# Side-chain changes in a minibinder against a Clostridium protein

The target is a serine/threonine kinase related protein from Clostridium.

Target sequence: MNKDYENNCGLDLSGCKFLGEGHHGKVFLMEDGKVIKICTTVRSCKSEYLILKKVNGSKYFPKVYKYEYLYMIRDYVGGECMRDYIKTHGLSKVLALNVINLLEEFKRLKFTKIDIRCKDIFVQEKENVMVIDPKGCYSRHKKYPSHLIKGLKKSMYLEKFLKILKNERPDLYDEWILNGYLK

Starting binder: MKRNPLTPENRKQGQEYLRLLREEYAKYRRTGDPEEGATPSQYAHMLNIFLFLGVISQEEFDEAMREVEQ

Backbone model:
Amino acid sequence: MNKDYENNCGLDLSGCKFLGEGHHGKVFLMEDGKVIKICTTVRSCKSEYLILKKVNGSKYFPKVYKYEYLYMIRDYVGGECMRDYIKTHGLSKVLALNVINLLEEFKRLKFTKIDIRCKDIFVQEKENVMVIDPKGCYSRHKKYPSHLIKGLKKSMYLEKFLKILKNERPDLYDEWILNGYLK
Amino acid sequence: MKRNPLTPENRKQGQEYLRLLREEYAKYRRTGDPEEGATPSQYAHMLNIFLFLGVISQEEFDEAMREVEQ
Repeated sequence: MNKDYENNCGLDLSGCKFLGEGHHGKVFLMEDGKVIKICTTVRSCKSEYLILKKVNGSKYFPKVYKYEYLYMIRDYVGGECMRDYIKTHGLSKVLALNVINLLEEFKRLKFTKIDIRCKDIFVQEKENVMVIDPKGCYSRHKKYPSHLIKGLKKSMYLEKFLKILKNERPDLYDEWILNGYLK
Repeated sequence: MKRNPLTPENRKQGQEYLRLLREEYAKYRRTGDPEEGATPSQYAHMLNIFLFLGVISQEEFDEAMREVEQ
């Protein structure tokens, strides 16, 4: 038997605890605070890793540290999803601005899909936001955040969000009106 | 390097992992193509990860490893 199997190729999995099921796999919390994700397919694991590697350095996505075949090691992303968070805390100006900046980060990263659901945005300390798996971000084409808008409308926060957008980023507000995104 | 304890909850997860990994190895065995599944080396590596993660037992690891050693 290869000696690498006995040493886990230098990987220390002592004290790992099952956290739950993520997208296309199962996630364990490591003692150092990172997570190891065991994926359900080779293709989905590689696809997710390559996206996280490409966006690495952005504060809006977990840092990825290692990828091998069916697993990856990345930052733990905690916090409550935005859909649930705004039900109990409302939509603050800070949270709205952080979401607007998230959408601008998608553009900076050259995402071909500029859209995300409130349930897939995770609210961090000081209402910073993170996204774990921006599904279809380079393979699908969508230039406006239709699902975000629908989620804000359903929660009755769309008007507040748009007021903040208009006041803080009138250029983006005008773009959304011009392109008919709000009808 | 210490192994995590095998728990009933982790054991349930390990059975699903073993099933999926064996399917990937079977793809490789049928095609002979390292792009079409888990190679013997990848199979053995993932079994070791599962063992140290505490999602399979030593007995399950040994049984699964015999498939590669044939």

All structures and effects of sequence changes described here are computed, not measured.

## The N-terminal loop and helix 2

The starting binder is the first baseline. Its N4 hydrogen-bonds to the backbone of target L13, G15 and C16. True or false: N to I at position 4 boosts affinity?

Prediction: False; affinity stays about level, and the baseline stands. Isoleucine lies against target C16 and F28, which may offset the lost hydrogen bonds.

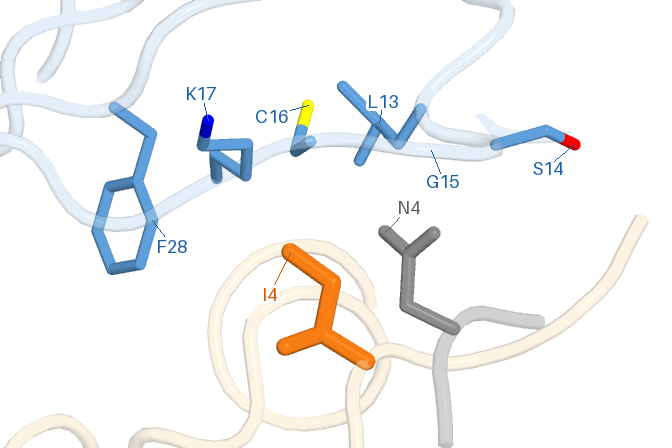
N to I at position 4, old side chain gray and new orange, with target L13 to K17 and F28 in blue. Dashes in these pictures mark polar contacts in a single prediction; a bond that most other predictions lack is treated as absent in the text.

Binder S41, in helix 2, has no stable target contact. Is S to L at position 41 worth making?

Prediction: Not for binding; no real difference is expected, so serine stays. Leucine only grazes target M1.

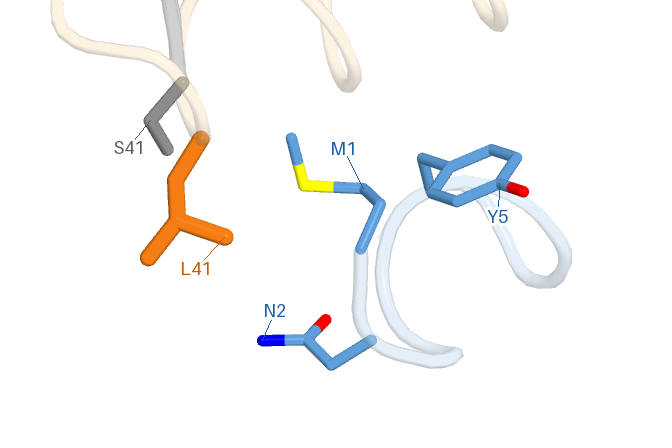
S to L at position 41, with target M1, N2 and Y5.

Binder I49, also in helix 2, rests against target L13 and Y71. Is binding preserved, improved or reduced following I to D at position 49?

Prediction: Greatly reduced, and the mutant is dropped. No reliable bound arrangement emerges, probably because burying a carboxylate among hydrophobic side chains is costly.

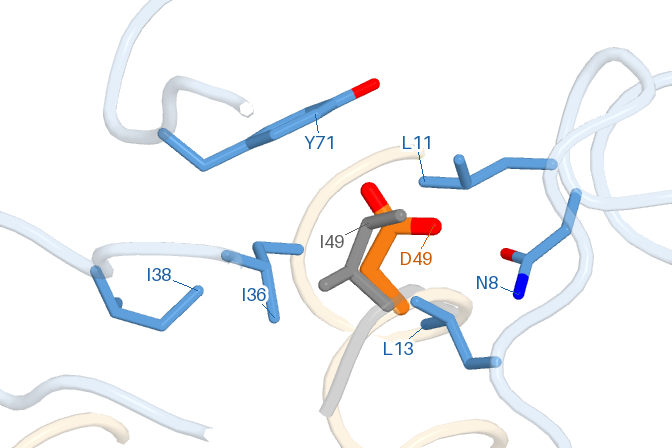
I to D at position 49, overlaid on the baseline pose, with target L13, I36 and Y71.

Binder M1 touches target L11. If M to H at position 1 is made, does binding suffer?

Prediction: No, it improves greatly, and this mutant becomes the baseline. Histidine meets target D12, while binder E9 and N10 gain backbone hydrogen bonds to target K26. The benefit may owe more to that resettling than to histidine's own contact.

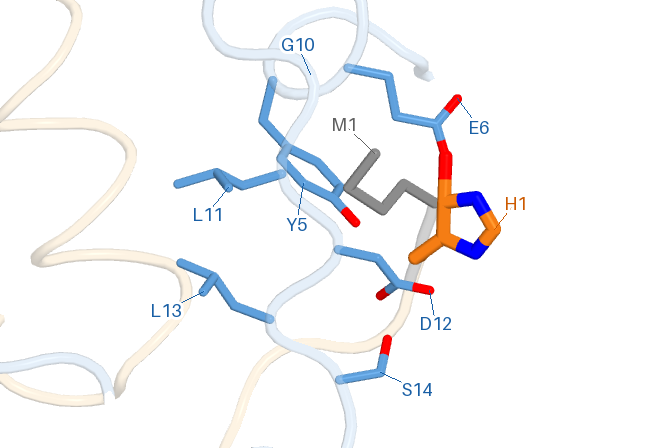
M to H at position 1, with target L11, D12 and L13.

## Around target F18, K26 and F28

Binder E9, in helix 1, touches target F18 and makes a backbone hydrogen bond to K26. Does E to W at position 9 tend to improve or spoil binding?

Prediction: It spoils it badly, so glutamate stays. Tryptophan still reaches target F18, but binder positions 9 and 10 lose their bonds to target K26, suggesting that the bulky ring displaces this stretch.

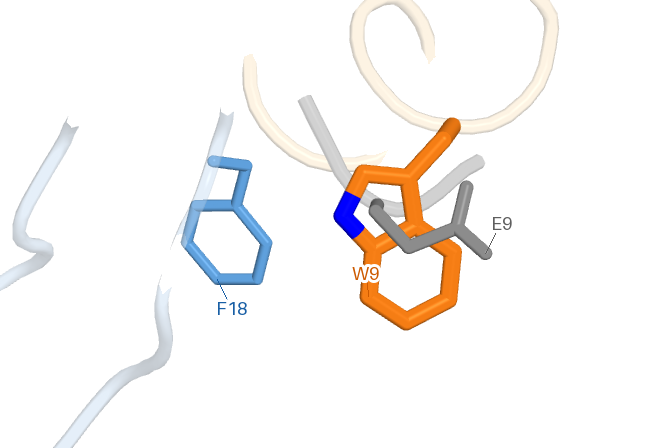
E to W at position 9, with target F18.

Binder V55 sits in a loop against target K26 and F28. What does V to A at position 55 do to the strength of the complex?

Prediction: It weakens it sharply, and valine is kept. Alanine holds no lasting contact, and binder E9 and N10 again lose their bonds to target K26. A lone methyl group seems too short to reach.

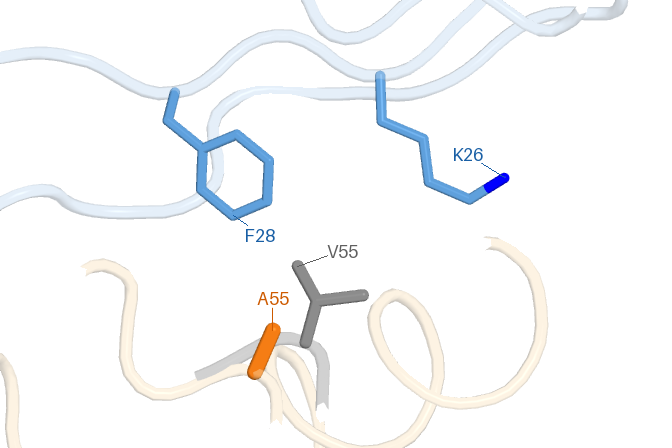
V to A at position 55, with target K26 and F28.

Binder Y17, in helix 1, contacts target G25, K26, I38 and T40 and hydrogen-bonds to the K26 backbone. True or false: Y to E at position 17 boosts affinity?

Prediction: False; affinity falls steeply, and the baseline stands. The mutant cannot be placed with confidence. Despite the nearby lysine, this patch probably needs nonpolar cover that glutamate cannot supply.

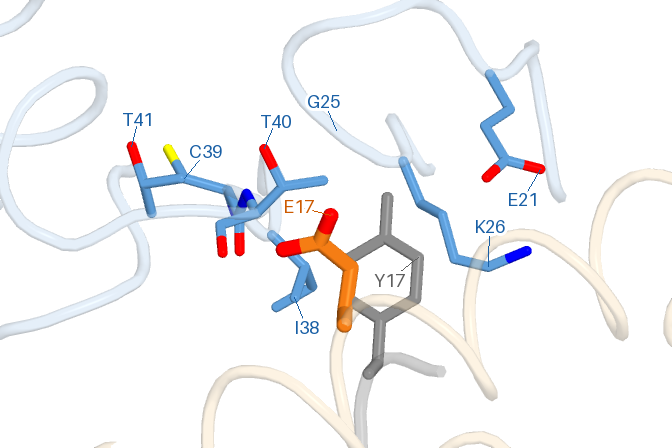
Y to E at position 17, overlaid on the baseline pose, with target E21, K26, I38 and T40.

## The helix faces near target E21, I38 and L70

Binder L21, in helix 1, only brushes target Y69 and L70. Is L to I at position 21 worthwhile?

Prediction: Not for binding, which is expected to stay similar, so leucine remains. Isoleucine settles against target L70 and the binder shifts, gaining a hydrogen bond to target Y69 but losing some of its own N-terminal contacts. These may cancel out.

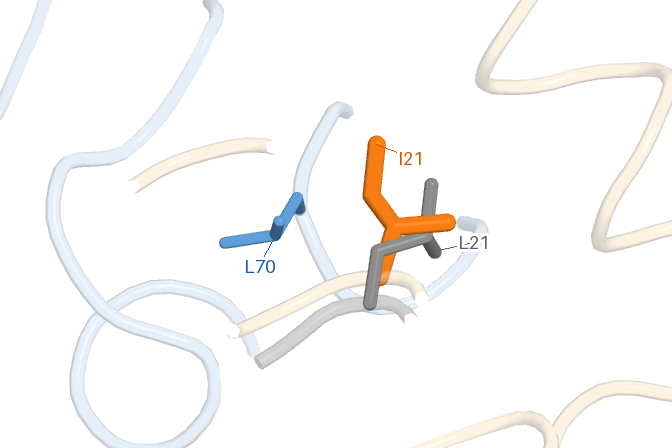
L to I at position 21, with target L70 and the baseline overlaid on the new pose.

Binder H1 touches target D12, binder Q13 in helix 1 touches target E21, and binder Y43 in helix 2 has no regular target partner. Is binding preserved, improved or reduced by combining H to M at position 1, Q to R at position 13 and Y to M at position 43?

Prediction: Improved, and all three changes enter the baseline. M1 contacts target N7 and D12, R13 forms a salt bridge with target E21, and M43 stays off the interface. The charge pairing is a plausible contributor, but no single change can be credited.

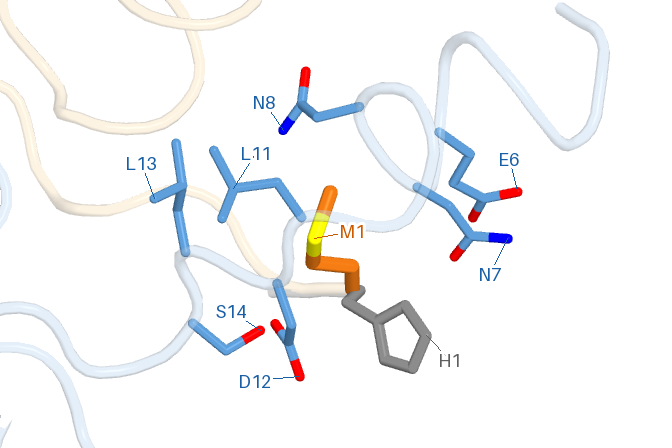
H to M at position 1, with target N7, L11 and D12.

Binder F50, in helix 2, leans on target I38. Would binding suffer from F to Y at position 50?

Prediction: Yes, severely, so phenylalanine stays. The modelled complex becomes uncertain. The added hydroxyl may lack room or a hydrogen-bond partner in this nonpolar spot.

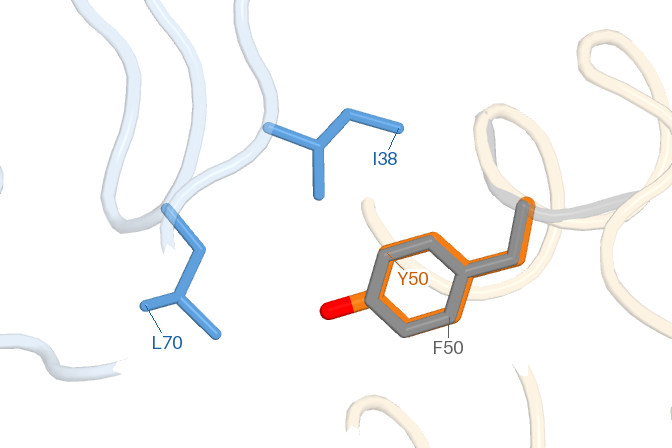
F to Y at position 50, overlaid on the baseline pose, with target I38 and L70.

Binder L20, in helix 1, lies against target T40. Is L to R at position 20 likely to improve or spoil binding?

Prediction: It is likely to spoil it badly, and leucine is retained. No dependable pose appears, perhaps because a long, charged side chain fits poorly where the helix meets the target.

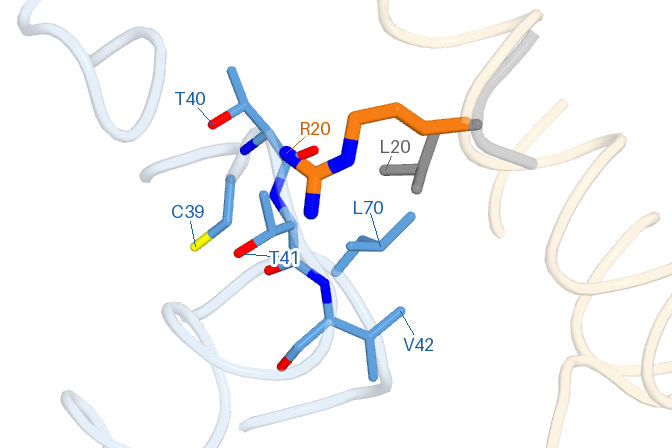
L to R at position 20, overlaid on the baseline pose, with target T40, V42 and L70.

## Around target Y69 and Y71

Binder loop residue A38 touches target Y69 and makes a backbone hydrogen bond to it. Binder I49 contacts target L13 and Y71, and binder F52 contacts target N8 and L13. What do A to L at position 38, I to Y at position 49 and F to R at position 52 together do to the complex?

Prediction: They weaken it, and none is kept. L38 adds target V42 but loses its hydrogen bond, Y49 adds target I36, and R52 bonds to the backbone of target L11. The binder shifts and loses hydrogen bonds to target L13 and S14. Crowding is possible, though the three effects cannot be separated.

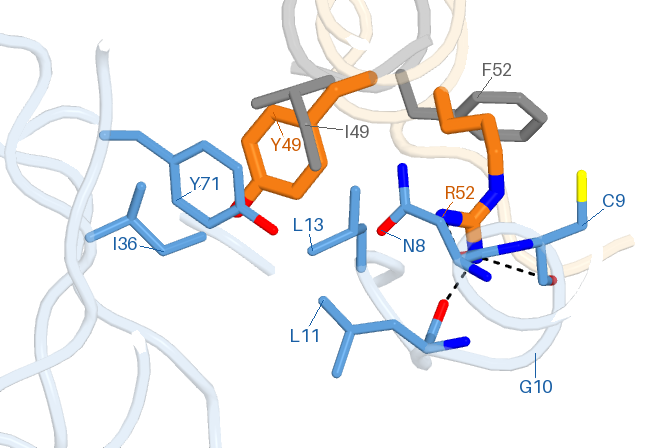
I to Y at position 49 and F to R at position 52, with target L11, L13, I36 and Y71.

The baseline still has A38 bonded to target Y69. True or false: A to P at position 38 raises affinity?

Prediction: False; affinity goes down, so alanine stays. Proline touches target Y69, but the hydrogen bond disappears. Its rigid ring and missing amide hydrogen may both ill suit this loop.

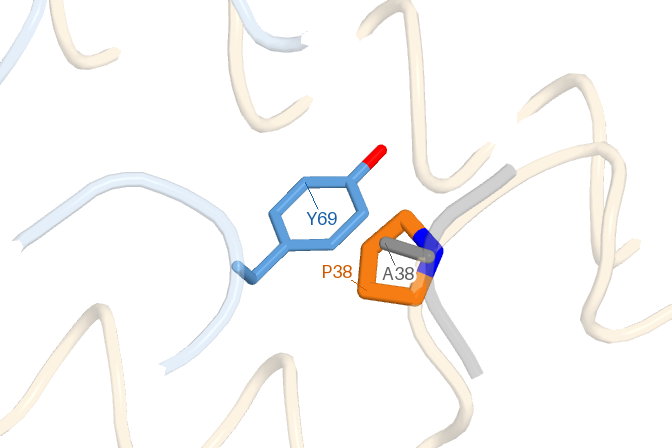
A to P at position 38, with target Y69.

## Target I38 and the target's N-terminal loop

Binder Y17 now contacts target K26, I38, C39 and T40, still bonding to the K26 backbone. Is Y to L at position 17 worth making?

Prediction: Probably, yes. A gain in binding is expected, and this mutant becomes the baseline. Leucine keeps target K26 and I38 without the hydrogen bond, and binder R13 gains target F18. Taken with the glutamate mutant, this suggests that hydrophobic fit matters more here than polar bonding.

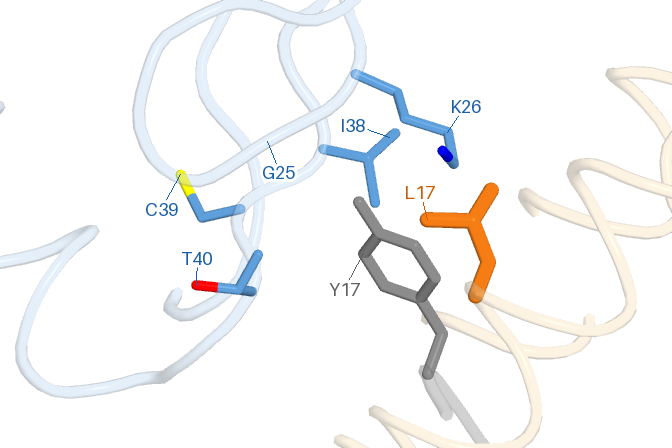
Y to L at position 17, with target K26, I38, C39 and T40.

Binder M1 touches target G10, L11 and D12, binder K2 makes a backbone hydrogen bond to target S14, and binder N48 in helix 2 hydrogen-bonds to target N8. Is binding preserved, improved or reduced following M to T at position 1, K to Q at position 2 and N to Y at position 48?

Prediction: Roughly preserved, leaving the baseline as it is. T1 has no firm contact, Q2 keeps the backbone bond, and Y48 trades target N8 for Y5. Gains and losses may balance.

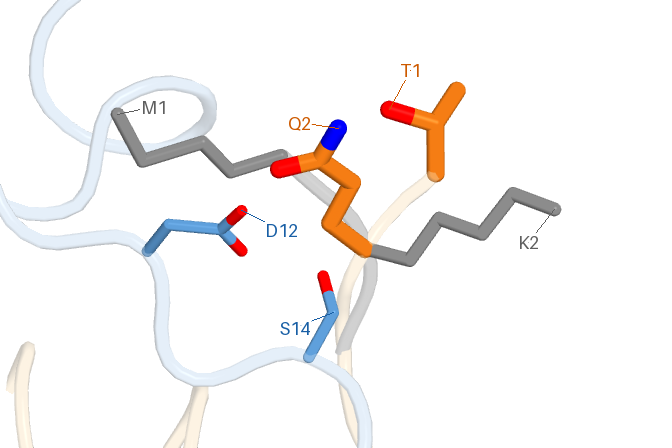
M to T at position 1 and K to Q at position 2, with target D12 and S14 and the baseline overlaid on the new pose.

Binder M46, in helix 2, nestles against target I38, L70 and Y71. If M to Y at position 46 is made, does binding suffer?

Prediction: Yes, heavily, so methionine stays. Tyrosine hydrogen-bonds to the backbone of target E68 and L70 and touches Y69, L70 and Y71, but loses I38. The rigid ring probably fits this surface less well than flexible methionine.

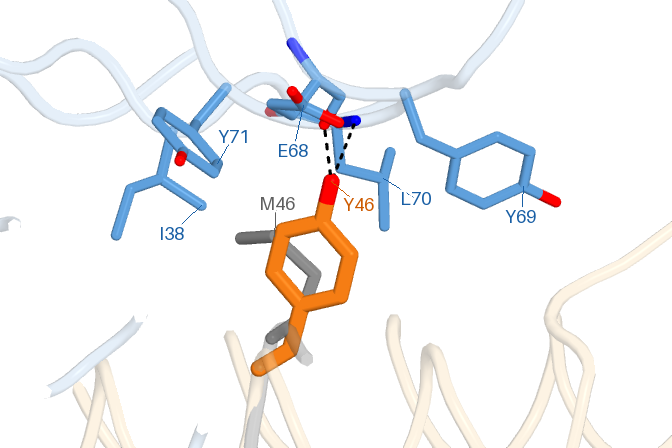
M to Y at position 46, with target I38 and E68 to Y71.

## What this target wants from a binder

The best design carries Q to R at position 13, Y to L at position 17 and Y to M at position 43, and is predicted to bind far better than the start.

Its sequence: MKRNPLTPENRKRGQELLRLLREEYAKYRRTGDPEEGATPSQMAHMLNIFLFLGVISQEEFDEAMREVEQ

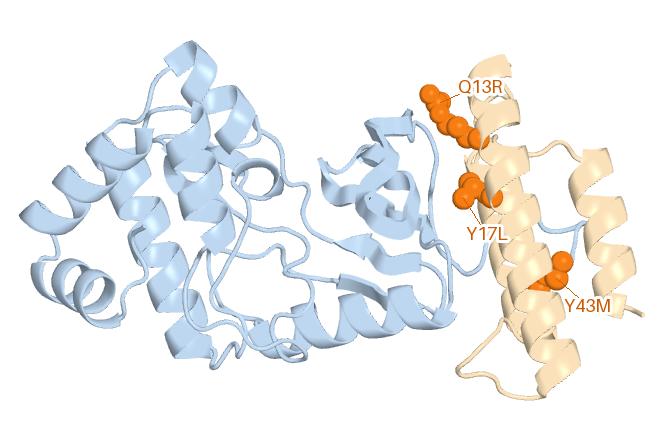
The final complex, target pale blue and binder pale orange, with side chains that differ from the start as orange spheres.

The predictions favor a closely fitted hydrophobic face. Binder L17, M46 and F50 surround target I38, binder L20 covers target T40, binder I49 meets target L13 and Y71, and binder V55 reaches target F28. Binder L53 also lies on this face but is untested.

Around that core, they favor keeping glutamate at binder position 9 and alanine at 38. Arginine at 13, which ends up against target F18 and K26, is supported only as part of a combination. Binder positions 2, 4, 21, 41 and 48 appear tolerant, while the preference at 1 may depend on context.

The predictions argue against charge at binder positions 17, 20 and 49, tyrosine at 46 and 50, tryptophan at 9, proline at 38 and a shorter side chain at 55.